# Fitting a helical minibinder to a SnoaL-like protein

How does one small protein grip a surface with two kinds of chemistry? Our target is a bacterial SnoaL-like domain-containing protein. One part of the site is rich in acidic and polar side chains, which give up their water only at a cost. The other is made largely of loops and short strands, where prolines and glycines lie among hydrophobic side chains.

The target sequence: MKASVINQNSANETLIRELYRIAEEQDTQGFVDLFAEDGYFWDVSAGTKYYGQDIGKTVDVYATAFPDMHRELYDLYVLENENTVVVELSLNGTHKGPLELPSGTIPATNKTMQTPCCDVFKIENGKIKSFHCYTAATILLGQLGIF

The starting binder, 90 residues with three helices at the interface: SDDRGLSPEERRERRKEERQQRRQQEYRQQLAALAEASGGGSVAAVEAGQMASFLRGLIRIIEQNAPDPNDPAVQKRLAFLRSRLREAEQ

The predicted pose of the binder on its target:
Amino acid sequence: MKASVINQNSANETLIRELYRIAEEQDTQGFVDLFAEDGYFWDVSAGTKYYGQDIGKTVDVYATAFPDMHRELYDLYVLENENTVVVELSLNGTHKGPLELPSGTIPATNKTMQTPCCDVFKIENGKIKSFHCYTAATILLGQLGIF
Amino acid sequence: SDDRGLSPEERRERRKEERQQRRQQEYRQQLAALAEASGGGSVAAVEAGQMASFLRGLIRIIEQNAPDPNDPAVQKRLAFLRSRLREAEQ
């Protein structure tokens, strides 16, 4: 019987849509709780991986910099046999607070971000094992007036 | 207080707004403390200093990671960023 495989893929999509809902609410601990104990968030553009409670910094930094942050999901792809979800989206908001990046902090510019992003998730036992975030950082910095 | 029943969605939105307000208040408090610590400097001066520090860091990263530091494209980018740094230091 193969019903469990089909249900697991639907569960994977449900998990990832729940992650974005929690992120939209800027619920940092709820976001962390969706990850496996040894799971991680990789900010690929920044070259930084976050584990455990430090995963919450990925919500807090952007929530502080962009209090009105909104993620517009364009497409969500479920790779049924790979426990993988891929999402194409944009990160949107007005830069009203400090944005802490590896090269330093960008103070509020009051400029608007609409930055393309691709998120790749691997899921294991109903939890996120890895979240690779490919933010178009050059576009973001250009929109904030750095470039 | 006048207890109105909120929908689950209305309660989630209120919690989000409360988190946002706390984050904004913490940021404003941090800026005010930094301005006071700098001898009564303005919040604007603190923010200009933050931008300058970020630009110095970005310039350093480019200098340390460019495959050919003498590449004209790299030097043009650095010149632009250094001009932005001078503006932030004013």

Every structure and outcome here is a prediction, and none rests on a binding measurement. Each candidate is built on the best design so far and compared with it. Edited positions always belong to the binder.

## The target's tail and the strand beside it

We begin in helix 3 with R84→I, which is expected to hurt. The arginine hydrogen-bonds to the backbone of target G145. An isoleucine side chain cannot do that, which may be why this candidate has no reliable placement on the target. We keep R84.

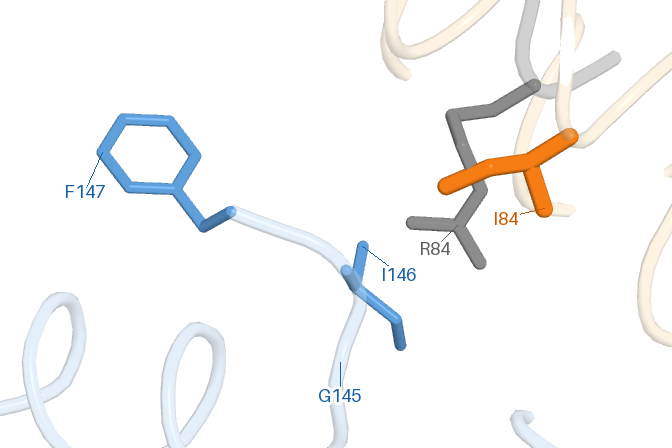
R84→I near target G145, I146 and F147, with the old side chain in gray, the new one in orange and target residues in blue. These views use one predicted model apiece and draw its polar contacts as dashes; the text counts only contacts that most of the models share.

Next comes R22→E/I62→V, and it is superior by the score. Position 22, in helix 1, makes no lasting target contact as either residue. In helix 2, I62 has none either, while V62 just grazes target F147. These contacts do little to explain the gain, and neither edit can be credited alone. Both are carried forward.

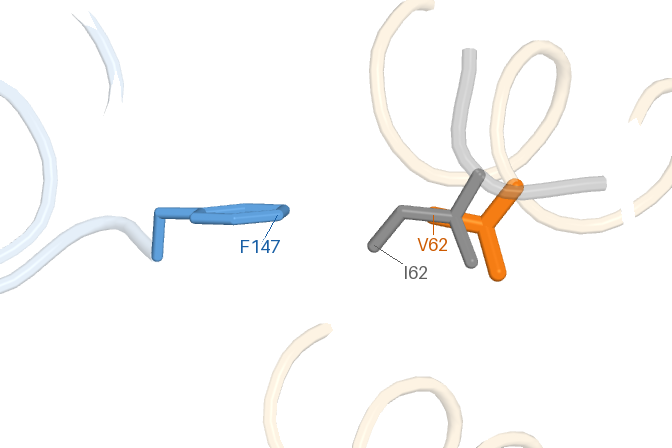
I62→V beside target F147, with the old binder overlaid on the new pose.

Q50→K/L55→A, both in helix 2, is expected to hurt badly. Q50 rests against target T105, and L55 brushes target I146. With a charge added at one position and hydrophobic bulk removed at the other, the binder cannot be placed with confidence. Either edit could be responsible, and we drop both.

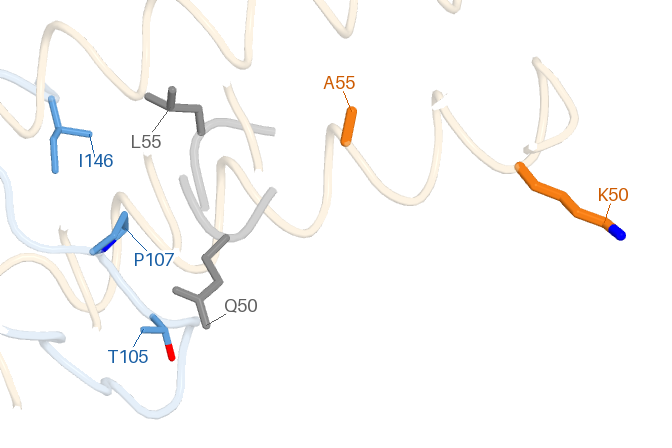
Q50→K/L55→A overlaid on the earlier pose, near target T105, P107 and I146.

The candidate E47→D/R77→L is far inferior by the score. E47, in helix 2, lies against target P107. R77, in helix 3, leans on target F147 and hydrogen-bonds to its backbone. Aspartate has less reach, and a leucine side chain offers no hydrogen bond, so either could account for the uncertain docking. Neither is kept.

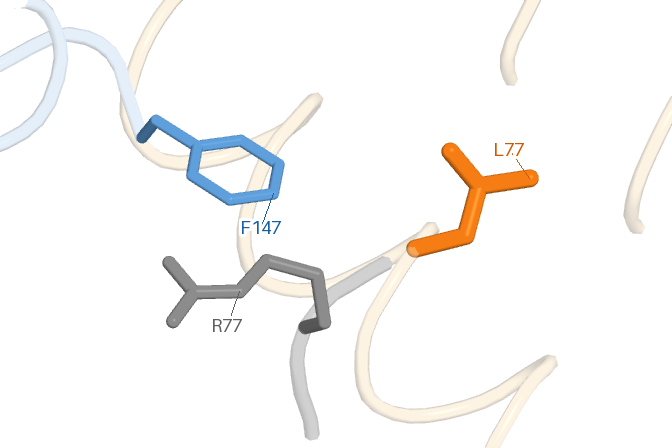
R77→L overlaid on the earlier pose, beside target F147.

Now take Q50→F alone: it is expected to hurt a great deal. The glutamine's contact with target T105 gives way to a complex with no dependable arrangement. Perhaps a rigid ring fits poorly where a flexible, polar chain meets this strand. Q50 stays.

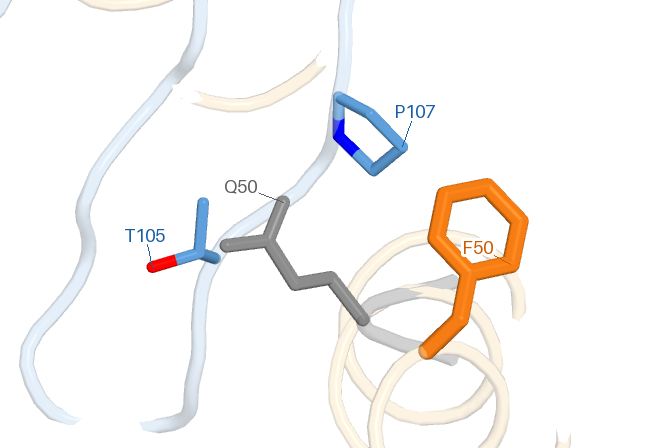
Q50→F overlaid on the earlier pose, near target T105 and P107.

One turn along helix 2, F54→N comes out far inferior. The phenylalanine nestles among target L101, S103, G104, I106, L141 and I146, bridging the strands and the tail. Asparagine is probably too small and polar for that largely hydrophobic patch, and no convincing pose emerges. We retain F54.

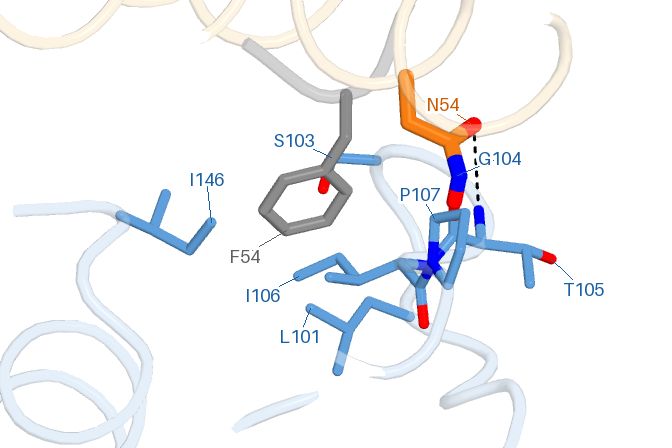
F54→N among target L101, S103, G104, I106 and I146.

## Around the prolines and the acidic patch

In helix 1, Y27→W is expected to help greatly. The tyrosine rests only on target P98, whereas tryptophan covers T64 and G97 as well. Aromatic faces sit well against proline rings and glycine backbone, and the larger indole plausibly buries more of this surface. Binder Q20 loses its packing against target P67, and binder R23 a hydrogen bond to target Q26, yet this becomes the best design so far.

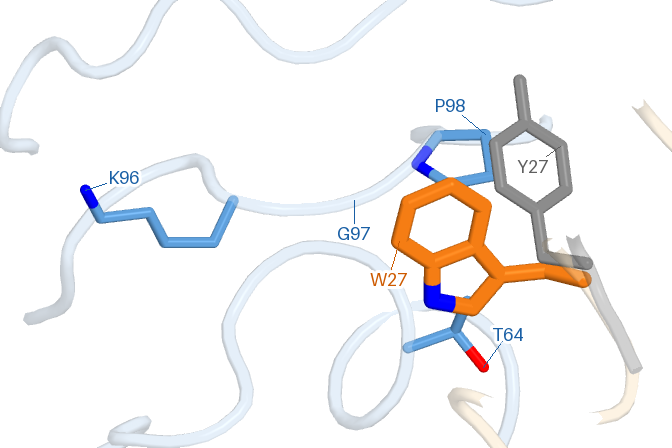
Y27→W beside target T64, K96, G97 and P98.

With E47→K/M51→G, the candidate is far inferior by the score. Both original residues lie against target P107, and M51 also meets target I146. Afterward the binder sits differently, with K47 finding no stable partner and G51 only skimming target T138. The reversed charge, the lost side chain or glycine's tendency to loosen helices could each contribute. We discard the pair.

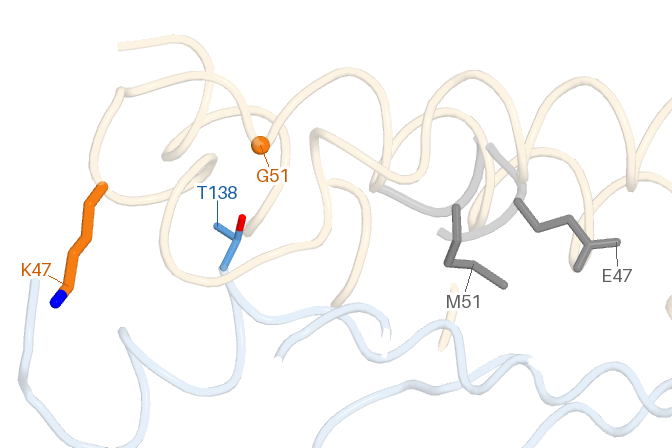
E47→K/M51→G with target T138, the old binder overlaid on the new pose.

R12→Y/Q30→N, in helix 1, is expected to hurt. R12 forms a salt bridge with target E25, although it also lies near the positive target R21. Tyrosine keeps the packing against E25 but gives up the bridge, and N30 loses the faint contact Q30 has with target E100. Binder F80 gains a contact with target I146. The salt bridge is a likely cost, though it is not tested alone, and neither edit goes forward.

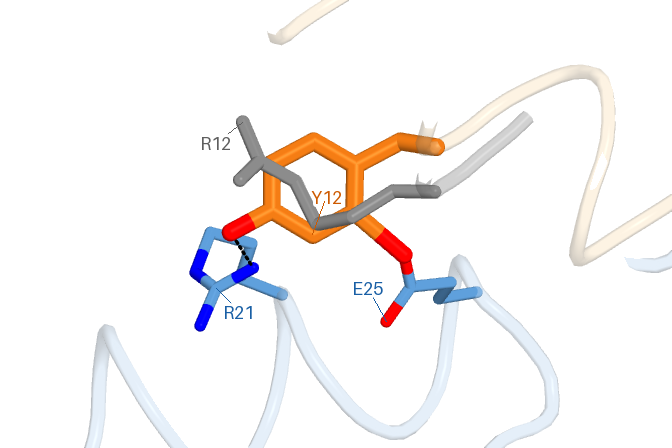
R12→Y near target R21 and E25.

Then we have W27→R, far inferior by the score. The tryptophan spans target T64, G97 and P98, while the arginine version has no trustworthy pose. Taken together, tyrosine, tryptophan and arginine suggest that this spot rewards a broad aromatic face. W27 remains.

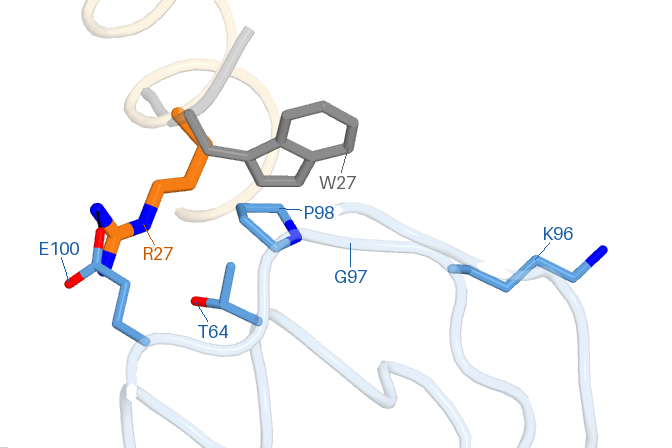
W27→R near target T64, K96, G97, P98 and E100.

## The hydrophobic patch under helix 2

M51→Q is expected to hurt severely. Methionine lies against target P107 and I146, both nonpolar, and with glutamine the binder's position becomes uncertain. The two side chains are similar in length, so the likely trouble is burying a polar amide. We keep the methionine.

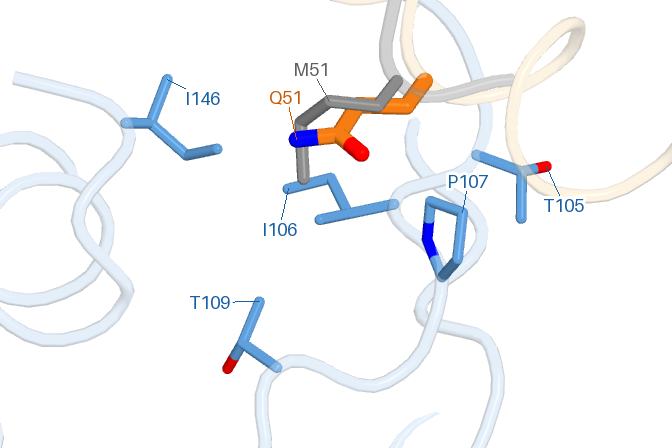
M51→Q near target I106, P107 and I146.

By the score, F54→Q is far inferior. It removes the ring that meets target L101, I106, L141 and I146, and no clear docking takes its place. Glutamine reaches farther than asparagine and also fares badly, which points to a need for hydrophobic bulk. F54 stays.

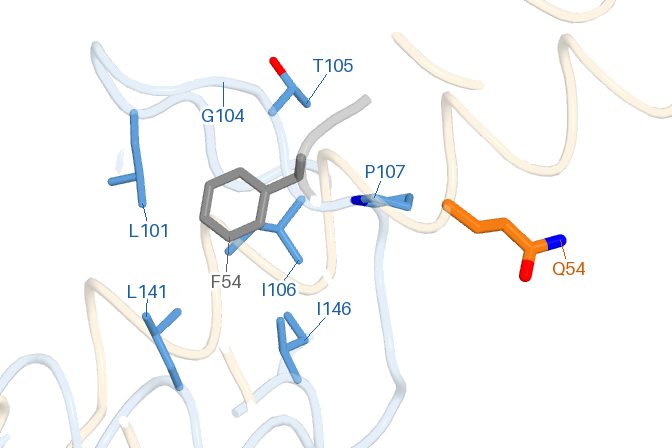
F54→Q overlaid on the earlier pose, among target L101, I106, L141 and I146.

The edit M51→F is expected to hurt greatly. Phenylalanine is nonpolar, like target P107 and I146 that the methionine touches, yet the complex is no longer reliably modelled. Shape presumably matters too: methionine can bend into a space that a rigid ring may not fit. The edit is set aside.

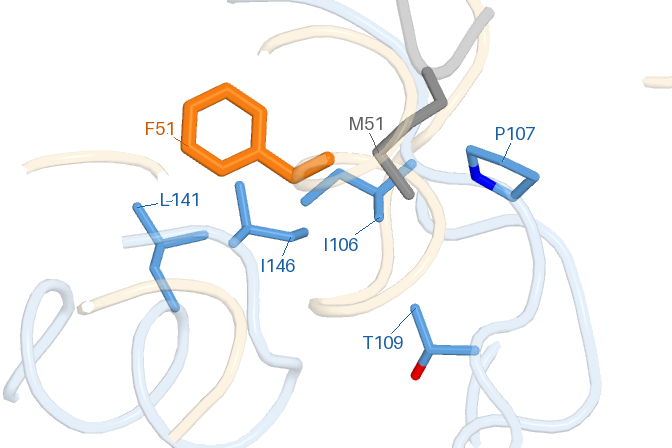
M51→F overlaid on the earlier pose, near target I106, P107, L141 and I146.

## The polar face of helix 1

K16→S/Q20→I proves far inferior by the score. K16 hydrogen-bonds to the backbone of target E24 and lies along E25 and Q26, while serine scarcely reaches E24 and E25. Q20 hydrogen-bonds to target Q26 and the backbone of P67, while isoleucine merely rests against them. Nearby, binder R19 trades its salt bridge with target D27 for a hydrogen bond to the Q26 backbone. The thinner polar network probably explains the result, though we cannot divide the blame. Both edits are dropped.

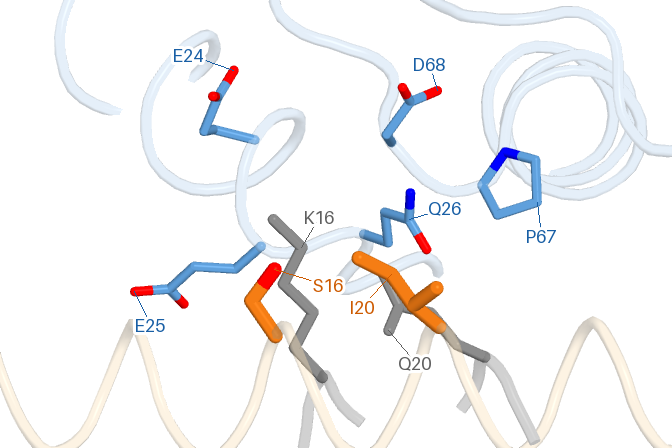
K16→S/Q20→I near target E24, E25, Q26 and P67.

R23→Y is expected to hurt by a wide margin. The arginine forms a salt bridge with target D60, hydrogen-bonds to T28 and the backbone of Q26, and touches A63. Tyrosine lacks both the charge and the multiple donors, a likely reason that no credible pose is found. We hold on to R23.

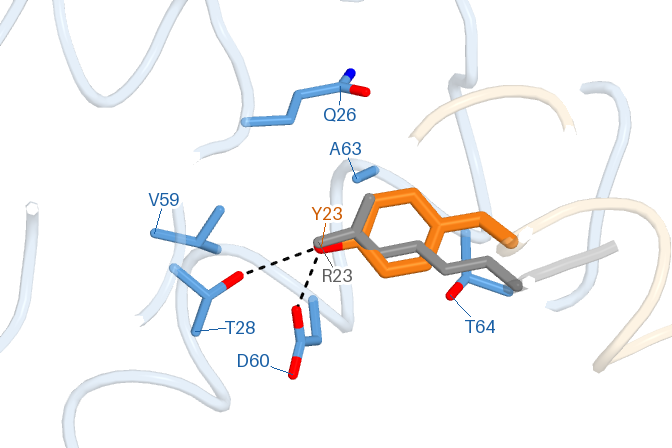
R23→Y among target Q26, T28, D60 and A63.

Q20→E gives an inferior candidate. Glutamate still touches target P67, but the hydrogen bonds to target Q26 and the P67 backbone disappear, although binder R23 regains its bond to Q26. The backbone carbonyl of a proline needs a donor, which glutamine has and both glutamate and isoleucine lack. That may explain the loss, and Q20 is retained.

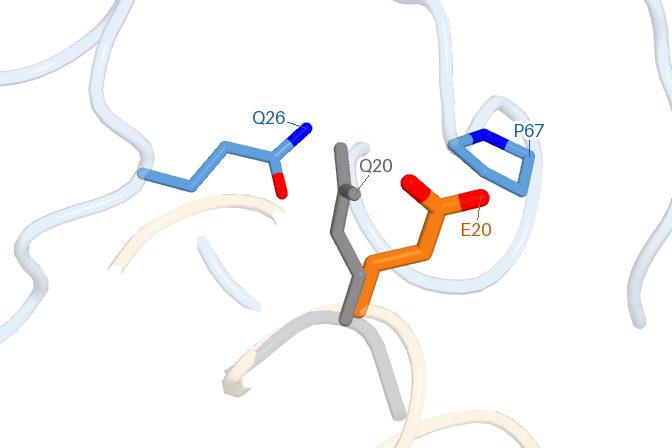
Q20→E beside target Q26 and P67.

## Helix 3 against the tail

L81→I is expected to help. Leucine only brushes target I146 and F147, whereas isoleucine settles against F147. Helix 2 also gains contacts: binder M51 with target I106, binder L55 with target I146, and binder L58 with target F147. Moving the side chain's branch point seems to let both helices close more snugly around the tail. We carry this edit forward.

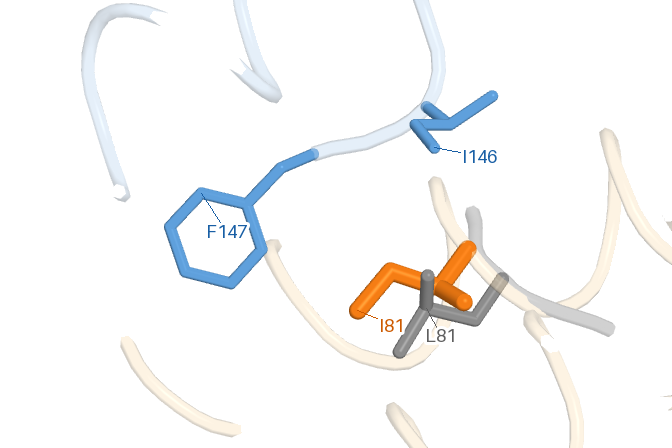
L81→I beside target I146 and F147.

## The whole interface

The best design overall carries R22→E/Y27→W/I62→V/L81→I. It is far superior to the start by the score, and its interface is predicted with confidence.

Its sequence: SDDRGLSPEERRERRKEERQQERQQEWRQQLAALAEASGGGSVAAVEAGQMASFLRGLIRIVEQNAPDPNDPAVQKRLAFIRSRLREAEQ

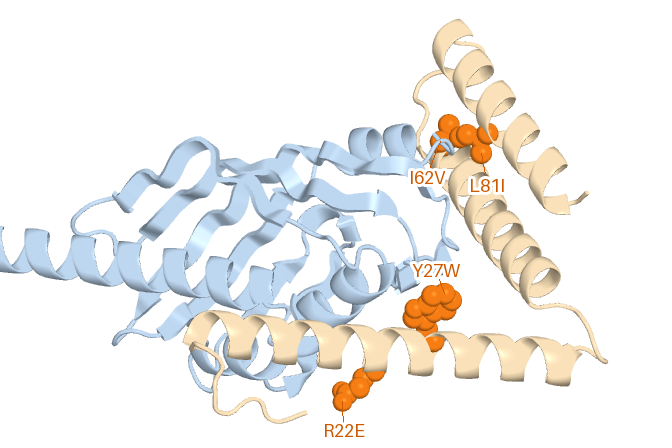
The final complex, with the target in pale blue, the binder in pale orange and the side chains that differ from the start as orange spheres.

So what does this target want? Along binder helix 1, the predictions favor long, positive or hydrogen-donating side chains. R12, R19 and R23 pair with target E25, D27 and D60, respectively, while K16 and Q20 bond to the target's backbone. Single edits support Q20 and R23 most directly. At position 27, the preferred residue is tryptophan, spread over target T64, G97 and P98.

On helix 2, the predictions favor a flexible, nonpolar M51 and an aromatic F54 against target I106 and I146, with Q50 beside them on target T105. On helix 3, they favor I81 against target F147, with R77 and R84 holding the backbone of the tail.

They argue against polar amides at binder positions 51 and 54, phenylalanine at 50 or 51, arginine at 27, and replacing the donors at 20, 23 and 84. The favored binder keeps its polar anchors and adds nonpolar contact where the shape of the target allows it.